User: The target is a bacterial HIT domain-containing protein.

Target sequence: MSDPRLSAASQEGSGQPSGEAPCGICRLHGDGEAAARDEILRQGPWLLRHHPRPAPLAGWLLLDARRHLGGPIDFQPDEAAAFGPMLQRCSALVRTLTGCGRVYVIAFGEGARHLHVHLIPRHGDDPASEAWRVADLYRAVASGERAAAPQRQVEELVDQARKLTAAWR

Starting minibinder sequence: MRYYRYDVDDDYYLDVYEEDVTFDGRRYTVYIMILHDRRTGDVIYAVQIIDDDTGELVFRFRKKRRN

Modelled complex:
């Protein structure tokens, strides 16, 4: 049987205290430099950030559970109550920031045990942003086959997102 | 030069080295990326240089190395 340790490419942070590093997302949440670059807001049990650089698209956001949890089956009542409203607001934000026609909402979690929901701007005339191609897109950028989103565009988008969300708290 | 590492997915993690460079009055972002395949130990090295204003990819290098 496959080793879950390999499936959880980010560290296994769900209460395995054998001295190993925490999961990658938990570590990221405590990283002030990463927050300065990409974090848009923390509200209740949820954290919104831009996809880290090299970014696949400007406006590709991630909605993380702040607690290390694997998916909706693990929600506590406050997490469940806030999820729908937060997802709605964050999806509307992506549309406002990018002018896209549709926002895809995708969560993968085969070995990753810390829930992060991809909020992806779908531009109707960009075939790279189609549903079945979106997973290829971020791997293509990570492997260098495709250019990362321009840094200035990402920075400006994050700044605008922070301004628009300032009153959400 | 900034360095950071993040998990791409269950199969890959990425090392990124990033630097902002000014040449002839224009600003560029340099990415040096090492994509690691957790299953095989194979890596892909990539370099991109992107014009910060236009988004143009002005240099690309990519090479896979097998473990």
């Amino acid at each position: 049987m496959s080793d879950p340790r390999l499936s959880a490419a980010s560290q296994e942070g769900s209460g395995q205290p054998s001295g190993e590093a925490p999961c990658g997302i938990c570590r990221l949440h405590g990283d002030g430099e990463a927050a300065a670059r990409d974090e848009i807001l923390r509200q209740g049990p949820w954290l919104l950030r831009h996809h880290p650089r090299p970014a696949p698209l400007a406006g590709w956001l991630l909605l993380d559970a702040r607690r290390h949890l694997g998916g909706p089956i693990d929600f506590q009542p406050d997490e469940a109550a806030a999820f729908g409203p937060m997802l709605q607001r964050c999806s509307a934000l992506v549309r406002t920031l990018t002018g896209c026609g549709r926002v895809y909402v995708i969560a993968f979690g085969e070995g990753a045990r810390h829930l992060h929901v991809h909020l992806i701007p779908r531009h109707g005339d960009d075939p790279a942003s189609e549903a079945w191609r979106v997973a290829d897109l971020y791997r293509a950028v990570a492997s260098g086959e495709r250019a990362a989103a321009p840094q200035r565009q990402v920075e400006e988008l994050v700044d605008q997102a922070r301004k628009l969300t300032a009153a959400w708290r | 030069m900034r360095y950071y590492r993040y998990d791409v997915d269950d199969d890959y993690y990425l090392d990124v080295y990033e630097e902002d460079v000014t040449f002839d009055g224009r600003r560029y972002t340099v990415y040096i990326m090492i994509l690691h395949d957790r299953r095989t130990g194979d890596v892909i090295y990539a370099v991109q240089i992107i014009d910060d204003d236009t988004g143009e990819l002005v240099f690309r290098f990519r090479k896979k190395r097998r473990n």

Expert: All structures and binding effects discussed here are computed, not measured in a laboratory.

User: What happens with leucine in place of the binder's Asp7 and Asp10, and valine in place of Leu14?

Expert: Predicted binding is about unchanged, so the starting design remains the running best. The leucines meet the target's Gly111 and Glu110, but Val14 misses its Pro54. The binder shifts and loses a salt bridge to target Arg139, so gains may offset losses.

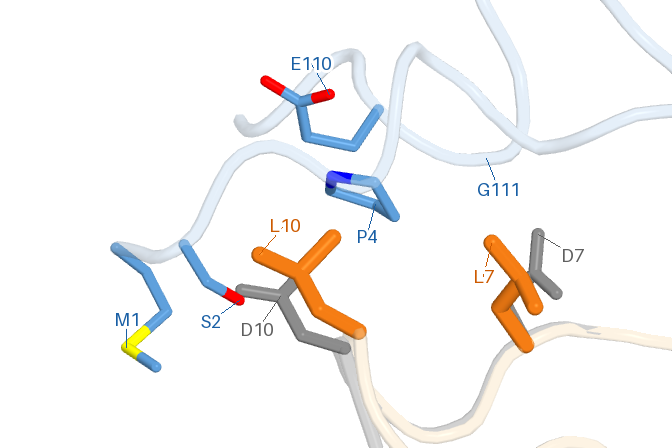
Leucines in place of Asp7 and Asp10 near target Glu110 and Gly111, with the old binder overlaid on the new pose, old side chains gray, new ones orange and target residues blue. In every panel, a dashed line is a polar contact in that particular model; the discussion ignores those that don't recur across predictions.

User: And methionine in place of Ala46?

Expert: This is a much poorer predicted binder, with no reliable placement on the target. Ala46, in the fourth strand, grazes the target's Ser143 and Gly144, where there is probably little room for a long side chain.

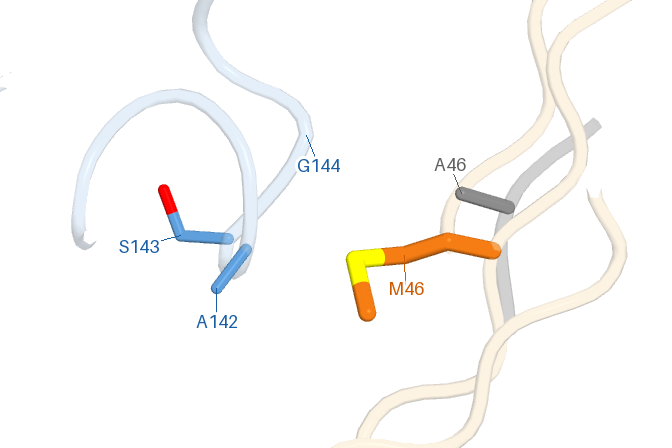
Methionine in place of Ala46, beside target Ala142, Ser143 and Gly144.

User: What about glutamine in place of Tyr4, glutamate in place of Asp7 and isoleucine in place of Val8?

Expert: Together these first-strand edits are predicted to improve binding, and they are carried forward. Gln4 gives up tyrosine's contacts with target Arg37 and Arg53, Glu7 has no lasting partner, and Ile8 stays against target Tyr138. The benefit may come from a shifted pose, in which Asp20 pairs with target Arg53 and Asp52 bonds backbone to backbone with target Arg152.

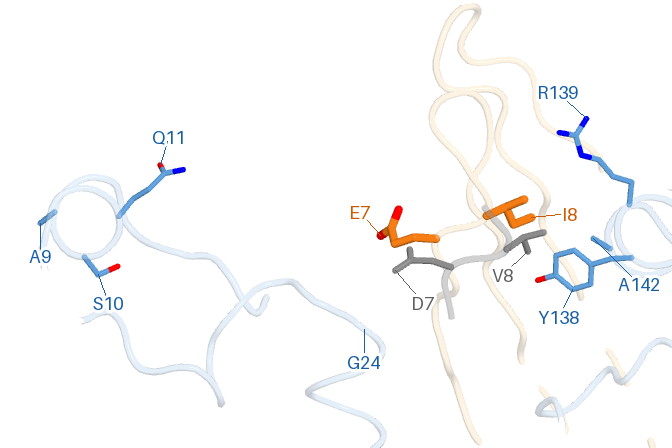
Glutamate in place of Asp7 and isoleucine in place of Val8, with target Ala9 to Gln11, Tyr138 and Ala142.

User: Tyrosine in place of Gln4, valine in place of Ile8 and isoleucine in place of Arg60?

Expert: They are predicted to impair binding greatly. Tyr4 regains target Arg53 and Val8 still meets target Tyr138, but Ile60 cannot make arginine's hydrogen bond to the backbone of target Glu145. The binder's new Asp20 and Asp52 links also vanish, so the cause may be shared.

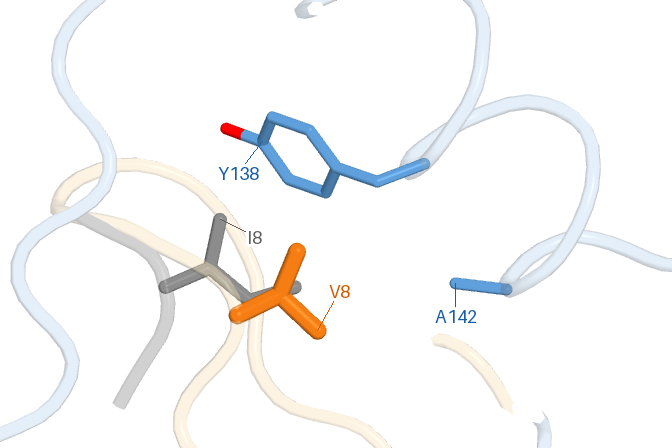
Valine in place of Ile8, near target Tyr138 and Ala142.

User: How about proline in place of Asp52, phenylalanine in place of Leu57 and aspartate in place of Arg62?

Expert: The variant is a far poorer predicted binder, and its pose is uncertain. The original residues contact the target's Arg152, Ala147 and Glu145, respectively. Proline may distort the loop, phenylalanine may crowd, and aspartate may repel the glutamate.

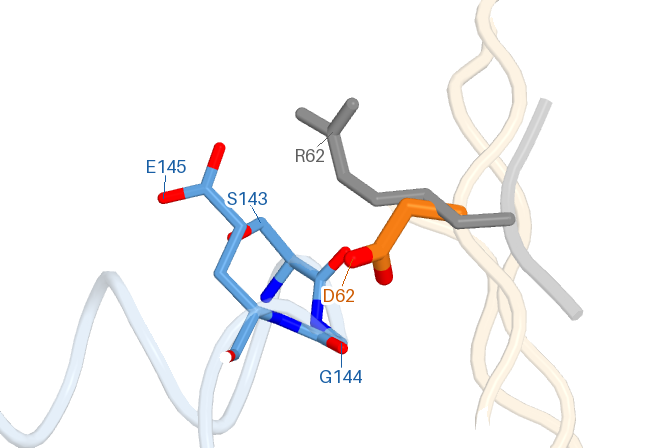
Aspartate in place of Arg62, overlaid on the earlier pose beside target Ser143 to Glu145.

User: Isoleucine in place of Gln48 and tyrosine in place of Arg60?

Expert: These are predicted to impair binding severely, leaving no dependable pose. Gln48 hydrogen-bonds to the target backbone at Arg146 and Ala148, as Arg60 does at Glu145. Isoleucine's side chain cannot do this, and tyrosine may lack the flexibility.

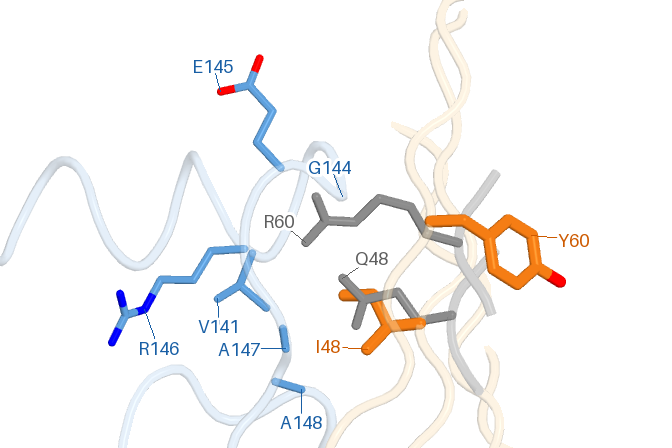
Isoleucine in place of Gln48 and tyrosine in place of Arg60, overlaid on the earlier pose near target Gly144 to Ala148.

User: What does alanine in place of Glu18 do?

Expert: It makes a much poorer predicted binder. Glu18, in the second strand, forms salt bridges with the target's Arg37 and Arg53. Alanine reaches neither, and binder Asp20 also loses its bridge, suggesting that this positive patch needs an acidic partner.

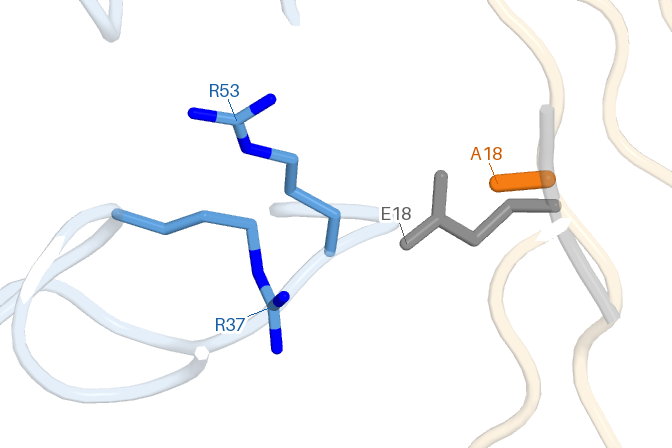
Alanine in place of Glu18, with target Arg37 and Arg53.

User: And asparagine in place of both Arg2 and Glu18, with serine in place of Arg62?

Expert: That combination is predicted to impair binding. Asn18 hydrogen-bonds to target Arg53 but carries no charge, Asn2 loses the salt bridge to target Glu33, and Ser62 loses that to target Glu145. Neutral groups seem to be incomplete substitutes.

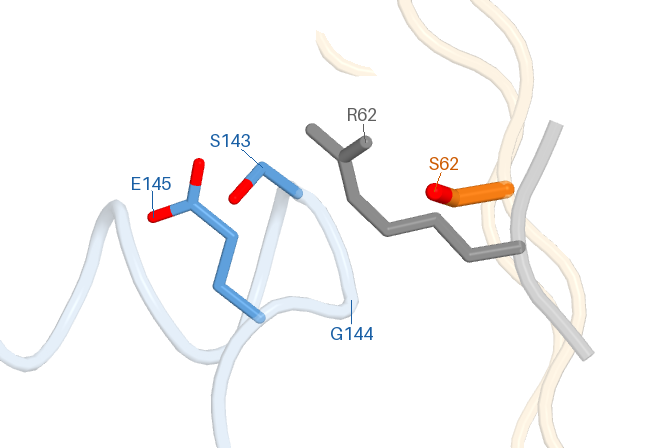
Serine in place of Arg62, near target Ser143 to Glu145.

User: Asparagine in place of Leu14?

Expert: This is a better predicted binder and becomes the running best. Like leucine, asparagine rests against Ala142 in a target helix, but it also meets and hydrogen-bonds to that helix's Tyr138. The added polar contact plausibly explains the gain.

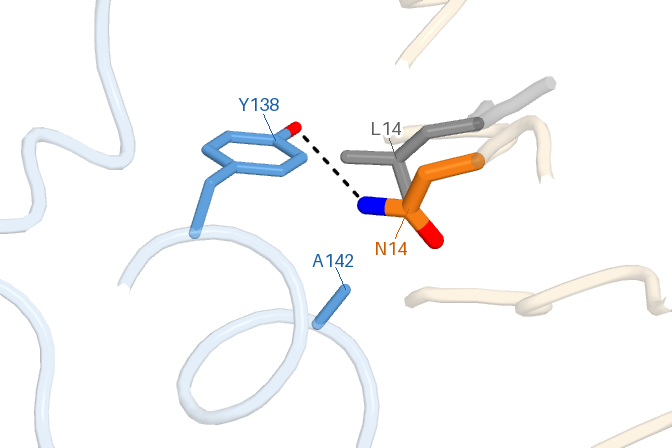
Asparagine in place of Leu14, beside target Tyr138 and Ala142.

User: What about leucine in place of Arg62?

Expert: It is predicted to impair binding. Leucine lies against the target's Gly144 and Glu145 but forfeits the salt bridge to that glutamate and the hydrogen bond to target Ser143's backbone. Nonpolar contact apparently cannot replace them in this fifth-strand position.

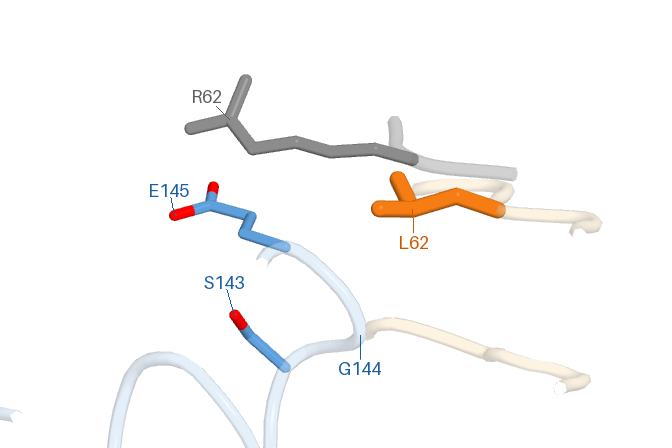
Leucine in place of Arg62, beside target Ser143 to Glu145.

User: Asparagine in place of Asp10 and Asp53, plus methionine in place of Leu35?

Expert: The result is a far poorer predicted binder. Asn10 only brushes the target, and Met35 keeps leucine's partners. Asn53 trades a salt bridge with target Arg152 for a hydrogen bond, while Asn14 loses its bond to target Tyr138. Either change could matter.

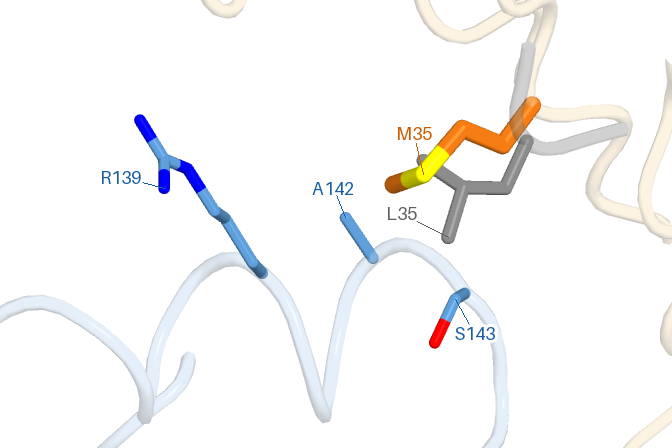
Methionine in place of Leu35, with target Arg139, Ala142 and Ser143.

User: How do tryptophan in place of Gly55 and glutamine in place of Arg62 fare?

Expert: They give a poorer predicted binder. Trp55 adds contact with the target's Pro150 and Gln153, but nearby binder Asp52 loses its backbone bond. Gln62 still bonds to target Ser143, without the salt bridge to target Glu145. The losses appear to outweigh the added surface.

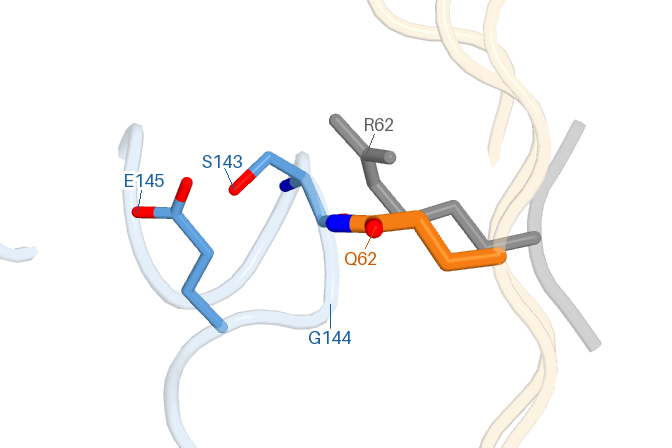
Glutamine in place of Arg62, near target Ser143 to Glu145.

User: Threonine in place of Ile44?

Expert: It is a comparable predicted binder, and the edit is not kept. Either side chain sits against target Ser143, so this position seems to tolerate a smaller, more polar residue.

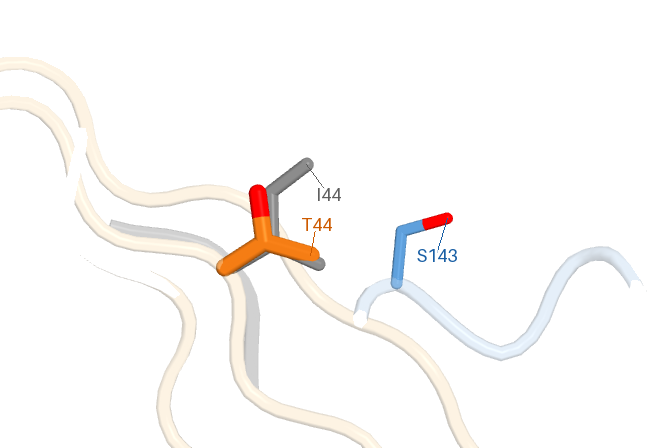
Threonine in place of Ile44, beside target Ser143.

User: And tryptophan in place of Tyr12, with valine in place of Leu57?

Expert: The pair is predicted to improve binding and joins the running best. The target partners stay the same, Arg139 for position 12 and Ala147 for position 57. A broader ring may cover the arginine better, or valine may fit more neatly, but the contacts do not settle it.

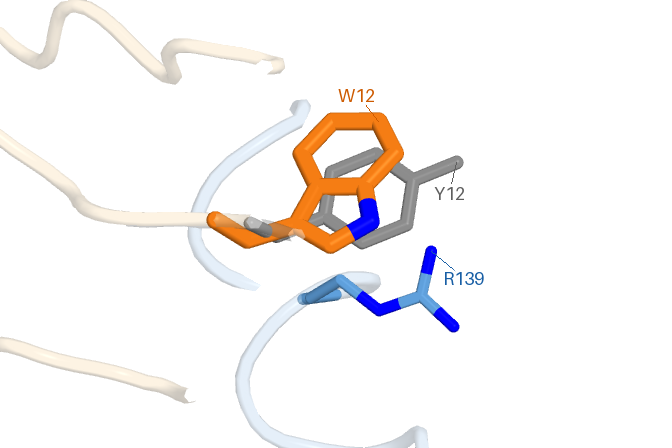
Tryptophan in place of Tyr12, beside target Arg139.

User: What about aspartate in place of Val16?

Expert: This is predicted to impair binding sharply. Valine rests on the target's Pro54, which aspartate hardly reaches, and binder Tyr6 loses its hold on target His51. A charged group is probably costly beside proline's nonpolar ring.

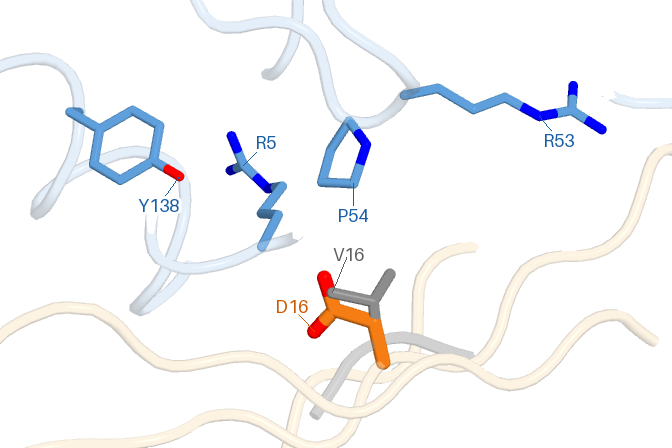
Aspartate in place of Val16, with target Arg5, Arg53, Pro54 and Tyr138.

User: Lysine in place of Ala46?

Expert: That makes a much poorer predicted binder. Where alanine nestles against target Ser143, lysine hydrogen-bonds to its backbone, but the binder shifts and loses contacts with the target's His51 and Tyr138. As with methionine, size is the likely problem.

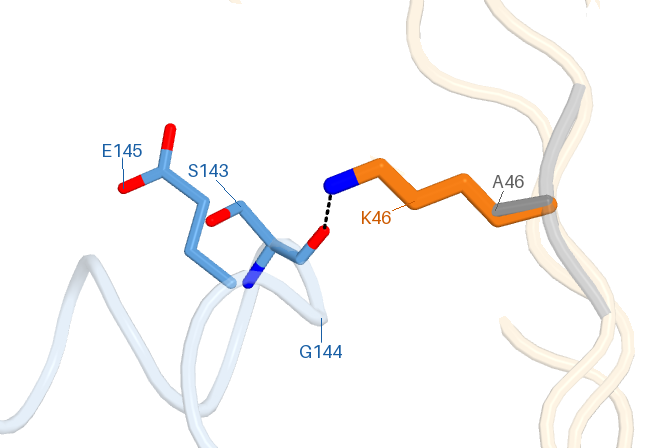
Lysine in place of Ala46 near target Ser143 to Glu145, with the old binder overlaid on the new pose.

User: Phenylalanine in place of Arg2, arginine in place of Met33 and tyrosine in place of Ile44?

Expert: They are predicted to impair binding greatly. Phe2 meets the target's Ala34 and Arg37 but lacks the salt bridges to its Asp31 and Glu33. Arg33 bonds to the backbone of target Ala142, which methionine simply touches, and Tyr44 leaves target Ser143. The binder sits differently, obscuring each edit's share.

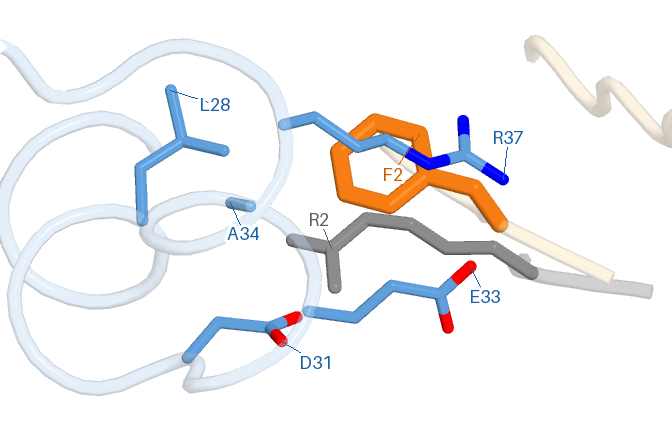
Phenylalanine in place of Arg2 near target Asp31, Glu33, Ala34 and Arg37, with the old binder overlaid on the new pose.

User: How about tryptophan in place of Arg27 and Leu35, and phenylalanine in place of Tyr31?

Expert: These third-strand edits give a far poorer predicted binder. Trp27 lies against target Arg152, removing a possible repulsion but also the salt bridge to target Glu155. Phe31 keeps the ring contacts without the hydrogen bond to target Gln151. Trp35 retains leucine's partners, though its bulk may contribute to the shifted pose.

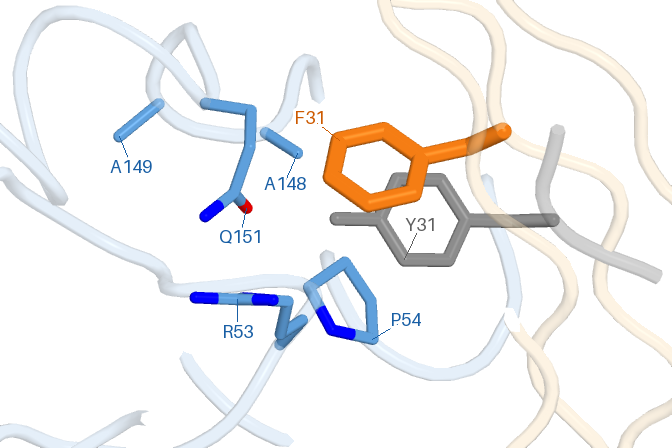
Phenylalanine in place of Tyr31, with target Arg53, Pro54, Ala148 and Gln151.

User: Threonine in place of Val57?

Expert: It is predicted to impair binding strongly. Valine sits against target Ala147, whereas threonine only skims it. Exchanging a methyl for a hydroxyl probably weakens this nonpolar loop contact, though that hardly explains so large an effect.

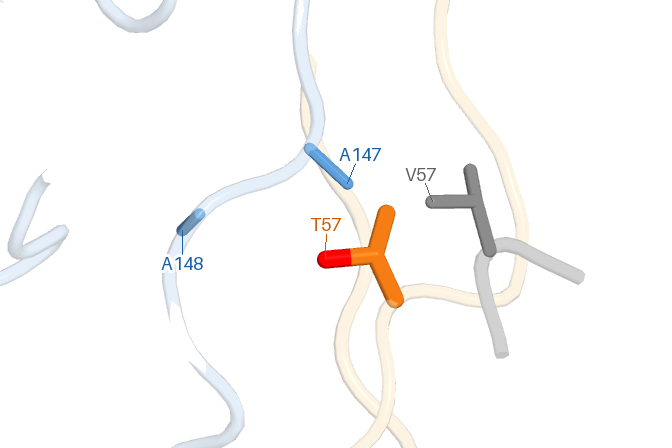
Threonine in place of Val57, near target Ala147 and Ala148.

User: Which design is best overall?

Expert: It carries Gln4, Glu7, Ile8, Trp12, Asn14 and Val57, and is a far better predicted binder than the start.

Its sequence: MRYQRYEIDDDWYNDVYEEDVTFDGRRYTVYIMILHDRRTGDVIYAVQIIDDDTGEVVFRFRKKRRN

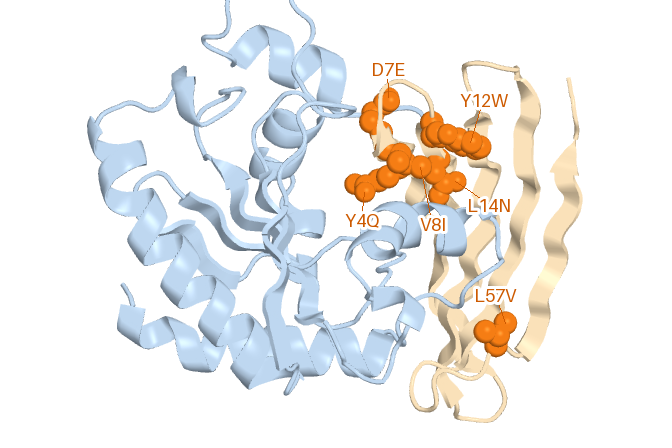
The final complex, with the target pale blue, the binder pale orange and side chains that differ from the start as orange spheres.

User: What does this target want from a binder?

Expert: The predictions favor a sheet that combines close nonpolar contact with matched polar groups. Single edits give the clearest guidance. Binder position 18 should be acidic, facing target Arg37 and Arg53, and position 62 suits arginine, reaching target Ser143 and Glu145. Asparagine at 14 suits target Tyr138. Nonpolar residues at 16 and 57 cover the target's Pro54 and Ala147, and position 46 should stay small.

Combined edits suggest, less firmly, an aromatic ring at 12 for target Arg139, tyrosine at 31 for target Gln151, and hydrogen-bond donors at 48 and 60 for the target's loop backbone. They also favor a positive residue at 2 and a negative one at 53, opposite the target's Glu33 and Arg152.

The predictions argue against long side chains at 46, aspartate at 16, threonine at 57, and trading established salt bridges or backbone hydrogen bonds for nonpolar bulk.